Changing a nanobody against a FlgD/Vpr Ig-like domain

The starting design was a nanobody that sat against the strands and neighbouring loops of a FlgD/Vpr Ig-like domain-containing protein from Bacteroides sp. SM23_62. All structures and binding outcomes here came from computation, and none was measured.

Target sequence: MVPNEFELGQNYPNPFNPTTHIQYAIARTADVSLSIFDLMGREIKTLVSDKKSQGSYTAIWDGTDNTGQKVASGIYFYRLKSDGITLTKRMVLLR

Starting nanobody, numbered sequentially rather than by an antibody scheme: EVQLVESGGGLVQPGGSLRLSCAASGYTSSIYYMGWYRQAPGKGREFVAAILSSGITLYADSVKGRFTISRDNSKNTVYLQMNSLRAEDTAVYYCAADLSGDTPTVYWGQGTQVTVSS

Predicted structure:
Amino acid sequence: MVPNEFELGQNYPNPFNPTTHIQYAIARTADVSLSIFDLMGREIKTLVSDKKSQGSYTAIWDGTDNTGQKVASGIYFYRLKSDGITLTKRMVLLR
Amino acid sequence: EVQLVESGGGLVQPGGSLRLSCAASGYTSSIYYMGWYRQAPGKGREFVAAILSSGITLYADSVKGRFTISRDNSKNTVYLQMNSLRAEDTAVYYCAADLSGDTPTVYWGQGTQVTVSS
């Protein structure tokens, strides 16, 4: 399946503990950023920072920050940025 | 403009109880969640409890079994019942609300002080 638009899926499972999957679609070759943020807007984890071709992808988050430390239960945002498009969704970590 | 108004903070002895309230107003979209964060002196703001529009409730491990979050039927006011309070619960408690829309937008209240001391 070849996607014709940029998309960001709802993470699954949600709520999750501690691992969740995030599907996303890239409509044309571009630099891609997919990152996790807390409610204060602080970046917690960078899951993807790479050039991606058109296609469908899955990123996995294990509930850790960029230093590998476990983050607390709570509400987090994940944000896909690519080709001038920004898509943001919420997820719930319930330990 | 969106406003969150907290109330119910105060001074209480260890083992005591307090009930916090947070009322949201000034929004034009529905609320995805409302909840409570707290910040003790010299520490970062940490999650306490939240209730989602779906009715799912979330609690930090440190408060499970002692704190209960609830909301009124209009979903614009939430309550935090805090029982069996301990000195480590001393903090400024902030209400947070995420107004529903495709892009999350989080609003914060001004905070209400909770002090647990003998």

The binder used its framework as well as its loops. Framework residues Y37, R45 and W108 gathered around the target's L39 and M40, while F47 lay on S73 and G74. The binder's Y33 and L58 covered a hydrophobic patch including target I75, V92 and L94. CDR3 wrapped the target's R90 with a salt bridge from D98, backbone hydrogen bonds and packing from P104. Each mutant was made from, and compared with, the best design so far, the incumbent.

The first mutant combined Y32F and Y33R in CDR1 with Y59E in CDR2. Y32 had rested on target R90, Y33 on L39 and I75, and Y59 had grazed S73. With these engineered in, the target was predicted to find the binder a far looser partner. No reliable pose emerged. Putting a charge against hydrophobic side chains was a plausible cause, though the changes could not be separated.

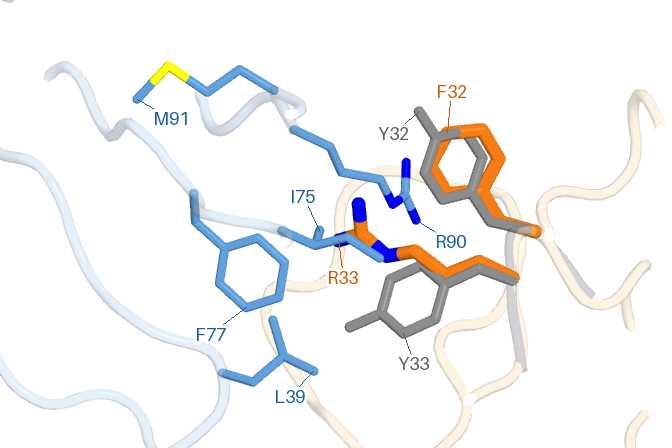
Y33R and Y32F laid onto the earlier pose near target L39, I75 and R90, with old side chains gray, new ones orange and target residues blue. Throughout, dashed lines are the polar contacts of just the one model drawn; the text counts only contacts that most of the models share.

Next came D102Y and P104A in CDR3. D102 had only brushed target T88, whereas P104 had nestled against F77, T88 and R90. What the pair did was lower predicted affinity sharply. The binder could not be placed with confidence. Proline both supplies a nonpolar ring and restrains the backbone, and alanine may have given up both benefits.

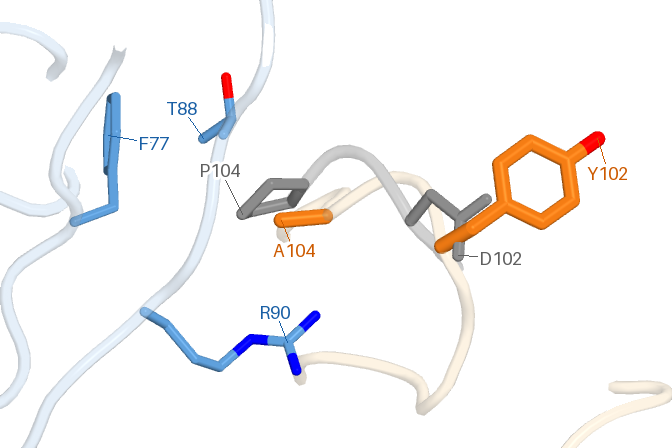
P104A and D102Y beside target F77, T88 and R90.

Another CDR3 mutant paired S100T, at a serine just reaching target R90, with P104E, at the same packed proline. Relative to the incumbent, it was modelled as a much poorer binder. Its pose was uncertain. Glutamate might seem a natural partner for a nearby arginine, but it probably suited the aromatic face of target F77 badly.

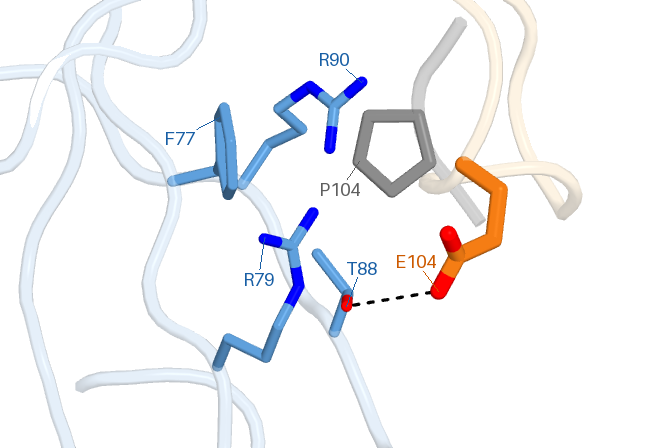
P104E among target F77, R79, T88 and R90.

S29G and M34I in CDR1 were then combined with S100G. Neither S29 nor M34 had held a steady target contact, and S100 had been at the fringe of R90. These changes improved predicted affinity, and all were carried forward. G29 and I34 still made no lasting contact, G100 only skimmed R90, and the binder's L99 lost its backbone hydrogen bond to that arginine. The contacts did not explain the gain, which may have come from loop conformation.

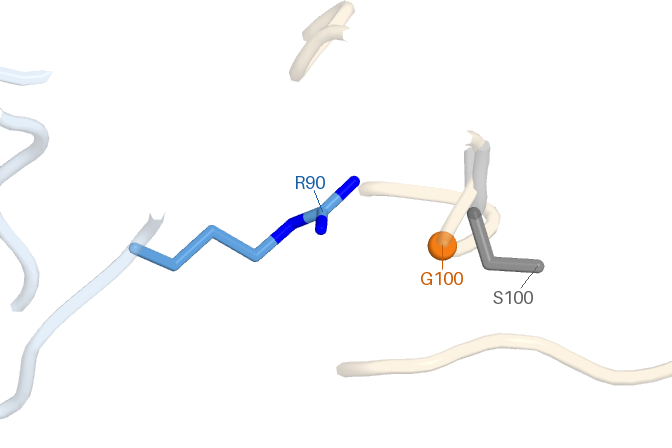
S100G next to target R90.

The following mutant carried Y59R and, in CDR3, V106M. Y59 had lightly touched target S73, and V106 had leaned on L39. On introducing them, we saw far looser binding in the model. There was no dependable pose to inspect. Methionine is hydrophobic too, so if that position was responsible, the compact shape of valine presumably mattered.

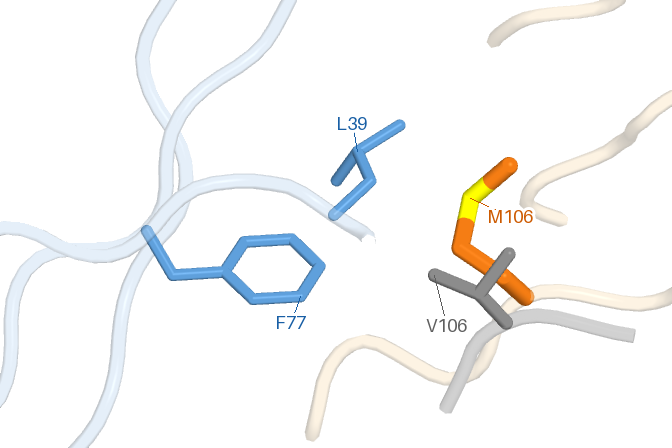
V106M near target L39 and F77.

Y32I replaced the ring lying on target R90, and T103G removed a CDR3 side chain that scarcely reached the same residue. Under these changes, the computed interface became much weaker. No convincing arrangement was found. An aromatic ring offers arginine a flat, electron-rich face that isoleucine lacks, although glycine could also have loosened CDR3.

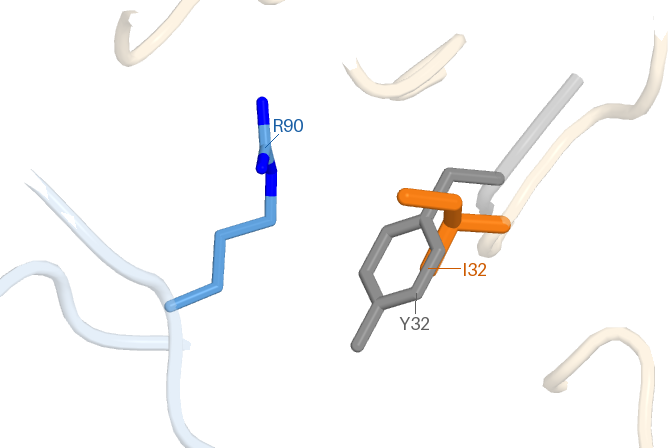
Y32I beside target R90.

L52V in CDR2 came with D98A and V106Y. L52 had grazed target I75 and V92, D98 had formed the salt bridge with R90, and V106 had contacted L39. The target was expected to find this mutant a far looser partner. Its placement was unresolved. Alanine cannot make a salt bridge, and tyrosine may have crowded L39, so either could have contributed.

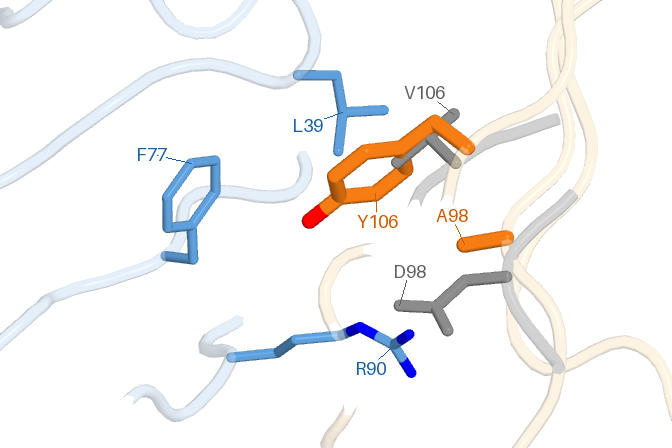
V106Y and D98A with target L39, F77 and R90.

A50L and L58G were both in CDR2. A50 had made no steady contact, while L58 had lain against target V92 and L94. Together they raised predicted affinity, and this mutant became the incumbent. L50 now reached target G74, I75 and L94, and G58 kept only a glancing contact with L94. Hydrophobic bulk had in effect moved to the neighbouring strand, where it apparently covered the patch better, though neither change was tested alone.

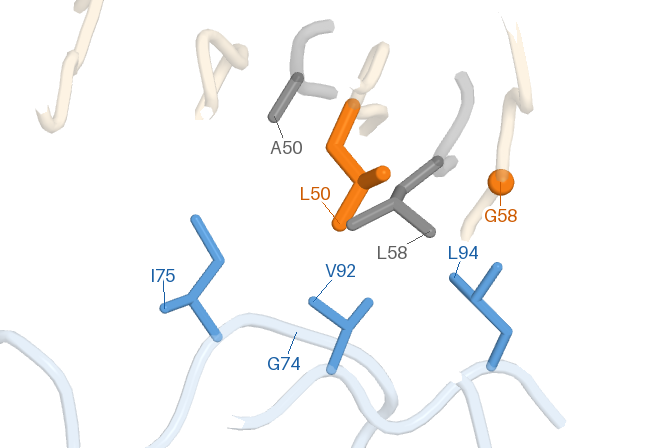
L58G and A50L facing target G74, I75, V92 and L94.

Y33A, L50F and P104N followed. Y33 had been on target I75, L50 on G74, I75 and L94, and P104 on F77, T88 and R90. Against the incumbent, they made a poorer predicted binder. F50 kept the leucine's partners and added V92, but A33 hardly reached I75 and N104 retained only F77. The packing lost at those two positions probably outweighed anything the new ring offered.

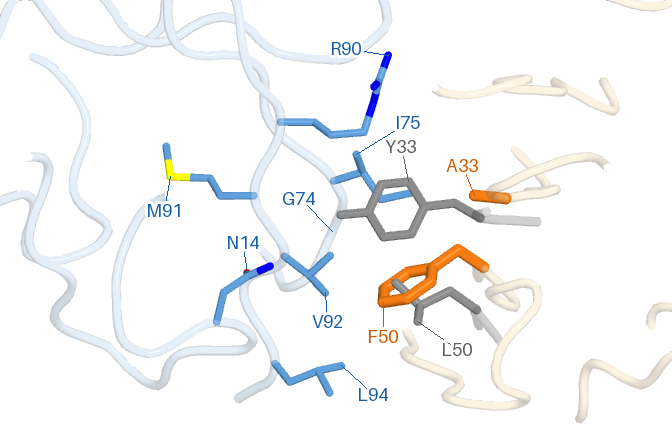
L50F and Y33A near target G74, I75, V92 and L94.

Y33H altered the residue on target I75, and V106R the one now seated against L39 and F77. The combination greatly weakened computed affinity. It gave no trustworthy pose. Both changes brought more polar groups to hydrophobic surfaces, and shielding an arginine from water there would likely have been costly.

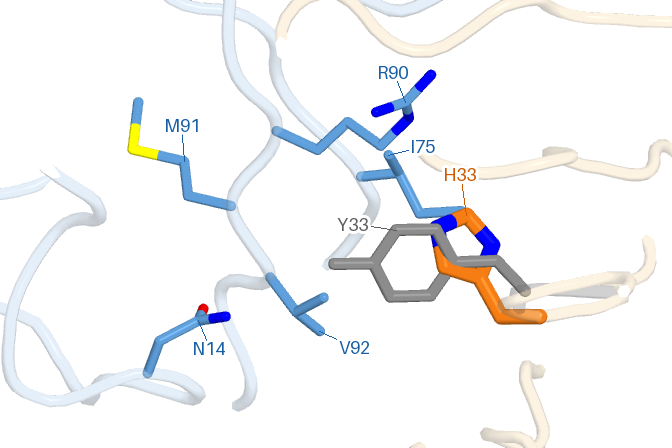
Y33H laid onto the earlier pose near target N14, I75, R90 and V92.

Y33A was then paired with L52W. Y33 had covered target I75, while L52 had just brushed P15 and V92. Introducing them gave much looser predicted binding. A33 still met I75 and W52 settled on V92, but the binder's P104 lost its packing on R90. These modest differences did not account for the size of the drop; perhaps a large ring at 52 could not replace the one removed at 33.

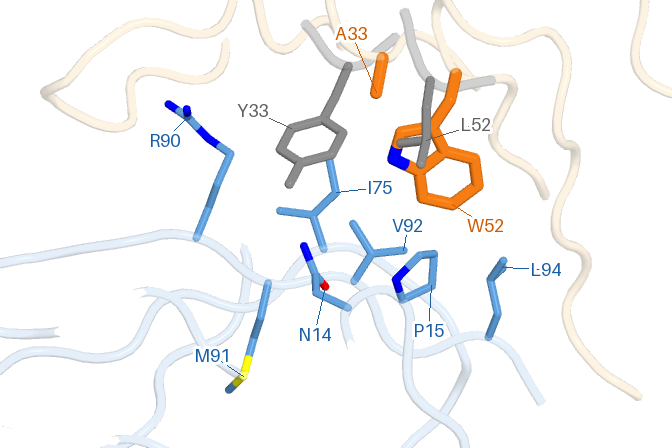
L52W and Y33A near target P15, I75, R90 and V92.

L52R and G58Y changed two marginal CDR2 contacts, L52 with target P15 and V92, and G58 with L94. Under this pair, the modelled interface became weaker. R52 found no steady partner, Y58 lay on P15, V92 and L94, and the pose shifted. The binder gained contacts from F47 to L94, D98 to F77 and the D102 backbone to T88. It lost those from R45 to M40 and P104 to T88, along with a hydrogen bond from K64 to the R95 backbone. Restoring bulk at 58 beside L50 may have pushed the binder off its preferred seat.

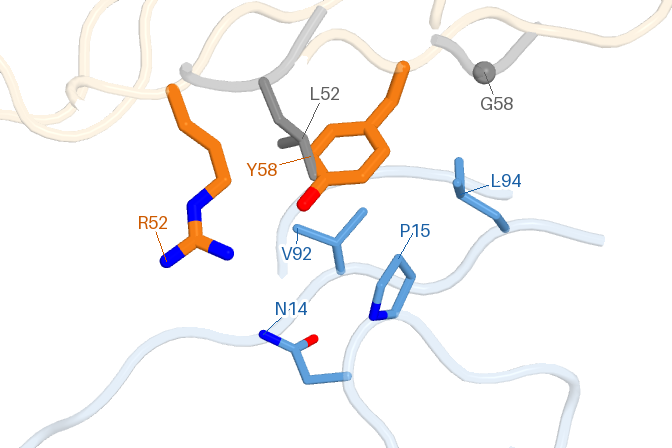
G58Y and L52R with target N14, P15, V92 and L94.

L50W enlarged the side chain on target G74, I75 and L94, while G100D put an acid at a position skimming R90. The target was predicted to find the result a much looser partner. No clear pose was obtained. Tryptophan may have overfilled the space, or aspartate may have disturbed the loop around R90.

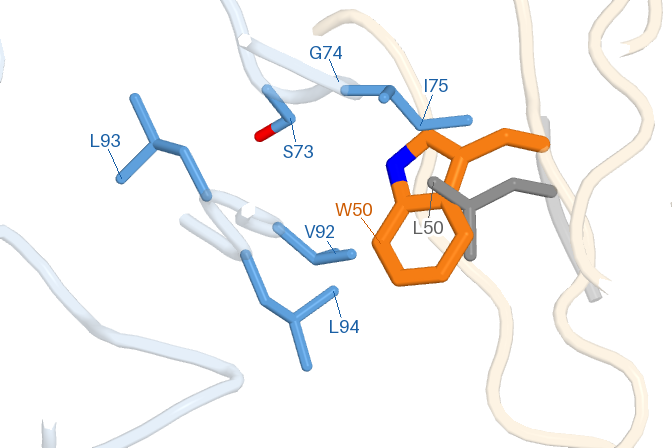
L50W against target S73, G74, I75, V92, L93 and L94.

The next mutant held Y33P, Y59N and P104K. Y33 had contacted target I75, Y59 had grazed S73, and P104 had rested on F77, T88 and R90. Their joint effect was to lower predicted affinity. P33 touched I75, R90 and V92, and the binder's L52 and D98 picked up P15 and F77, respectively. However, N59 and K104 made no steady contact, and Y32 left R90. Losing the packing from Y32 and P104 seemed to cost more than the new contacts returned.

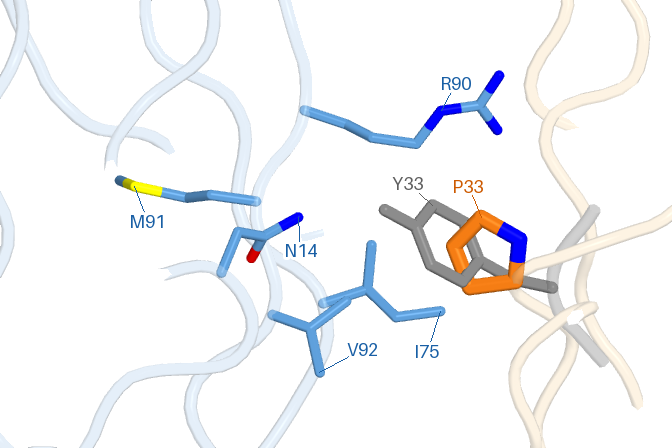
Y33P near target I75, R90 and V92.

L50F was tried with S54N, also in CDR2. L50 had covered target G74, I75 and L94, and S54 had no steady partner. Relative to the incumbent, this was a far better binder in the prediction, and both changes were kept. F50 lay on G74, V92 and L94, while N54 made no lasting contact. The binder's Y33 gained packing on G74 and a hydrogen bond to the I75 backbone, and I56 reached P15, although F47 left G74 and K64 lost its bond to R95. The phenyl ring probably fitted the patch well when Y33 and P104 were intact, as they had not been in the earlier L50F mutant, but a contribution from N54 could not be excluded.

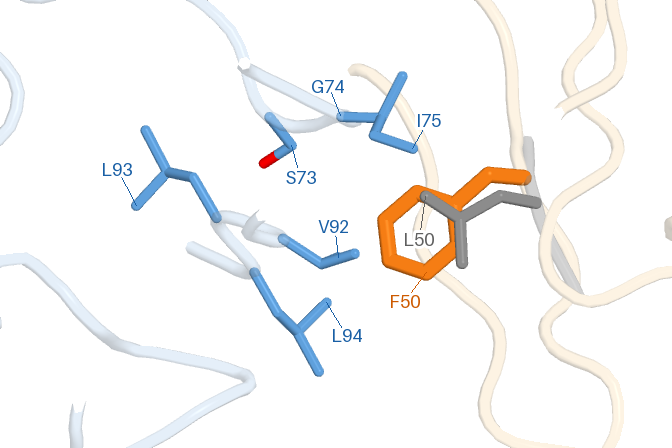
L50F over target S73, G74, I75, V92, L93 and L94.

Y32E was combined with G100D. By then Y32 was hydrogen bonded to target N14 and lay on R90 and V92, and the G100 backbone was hydrogen bonded to R90. These changes severely weakened predicted affinity. Neither E32 nor D100 held a steady contact. Extra negative charge near the arginine apparently could not replace a well-placed ring and backbone bond.

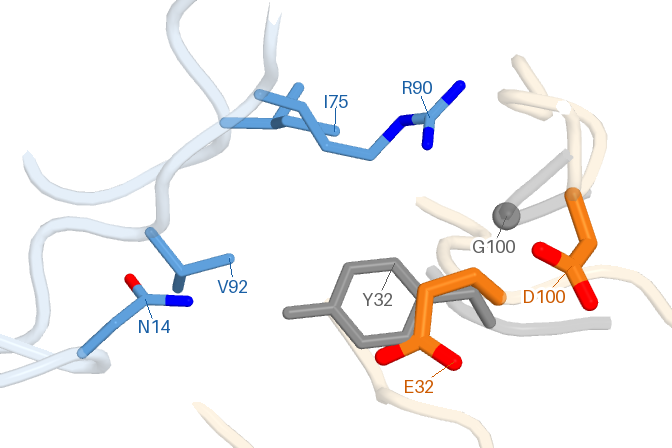
Y32E and G100D near target N14, I75, R90 and V92.

The best design overall was therefore the one that gained L50F and S54N. It differed from the start by S29G, M34I, A50F, S54N, L58G and S100G, had a confidently modelled interface, and was predicted to bind far better.

Final sequence: EVQLVESGGGLVQPGGSLRLSCAASGYTGSIYYIGWYRQAPGKGREFVAFILSNGITGYADSVKGRFTISRDNSKNTVYLQMNSLRAEDTAVYYCAADLGGDTPTVYWGQGTQVTVSS

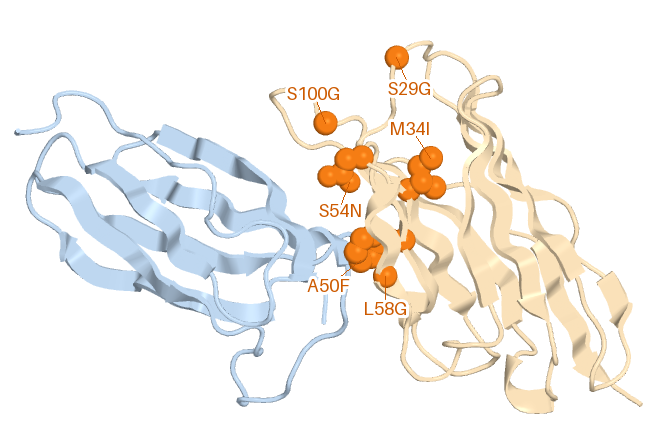
The whole final complex, with the target pale blue, the binder pale orange and side chains that differ from the start as orange spheres.

The predictions favored a binder that held the target's R90 with an acid at 98, tyrosine at 32 and backbone hydrogen bonds from glycines at 100 and 101. Over the target's G74, I75, V92 and L94, they favored tyrosine at 33 and phenylalanine at 50, accompanied by leucine at 52 and glycine at 58. Target F77 and L39 were best met by compact nonpolar residues, proline at 104 and valine at 106, with the unchanged framework residues Y37, R45 and W108 around L39 and M40.

The things to avoid were charges on the hydrophobic patches, additional acids around R90, tryptophan at 50 or 52, longer side chains at 106, and loss of the binder's Y32, Y33 or P104. Because every mutant carried several changes, these remained inferences about what the model preferred.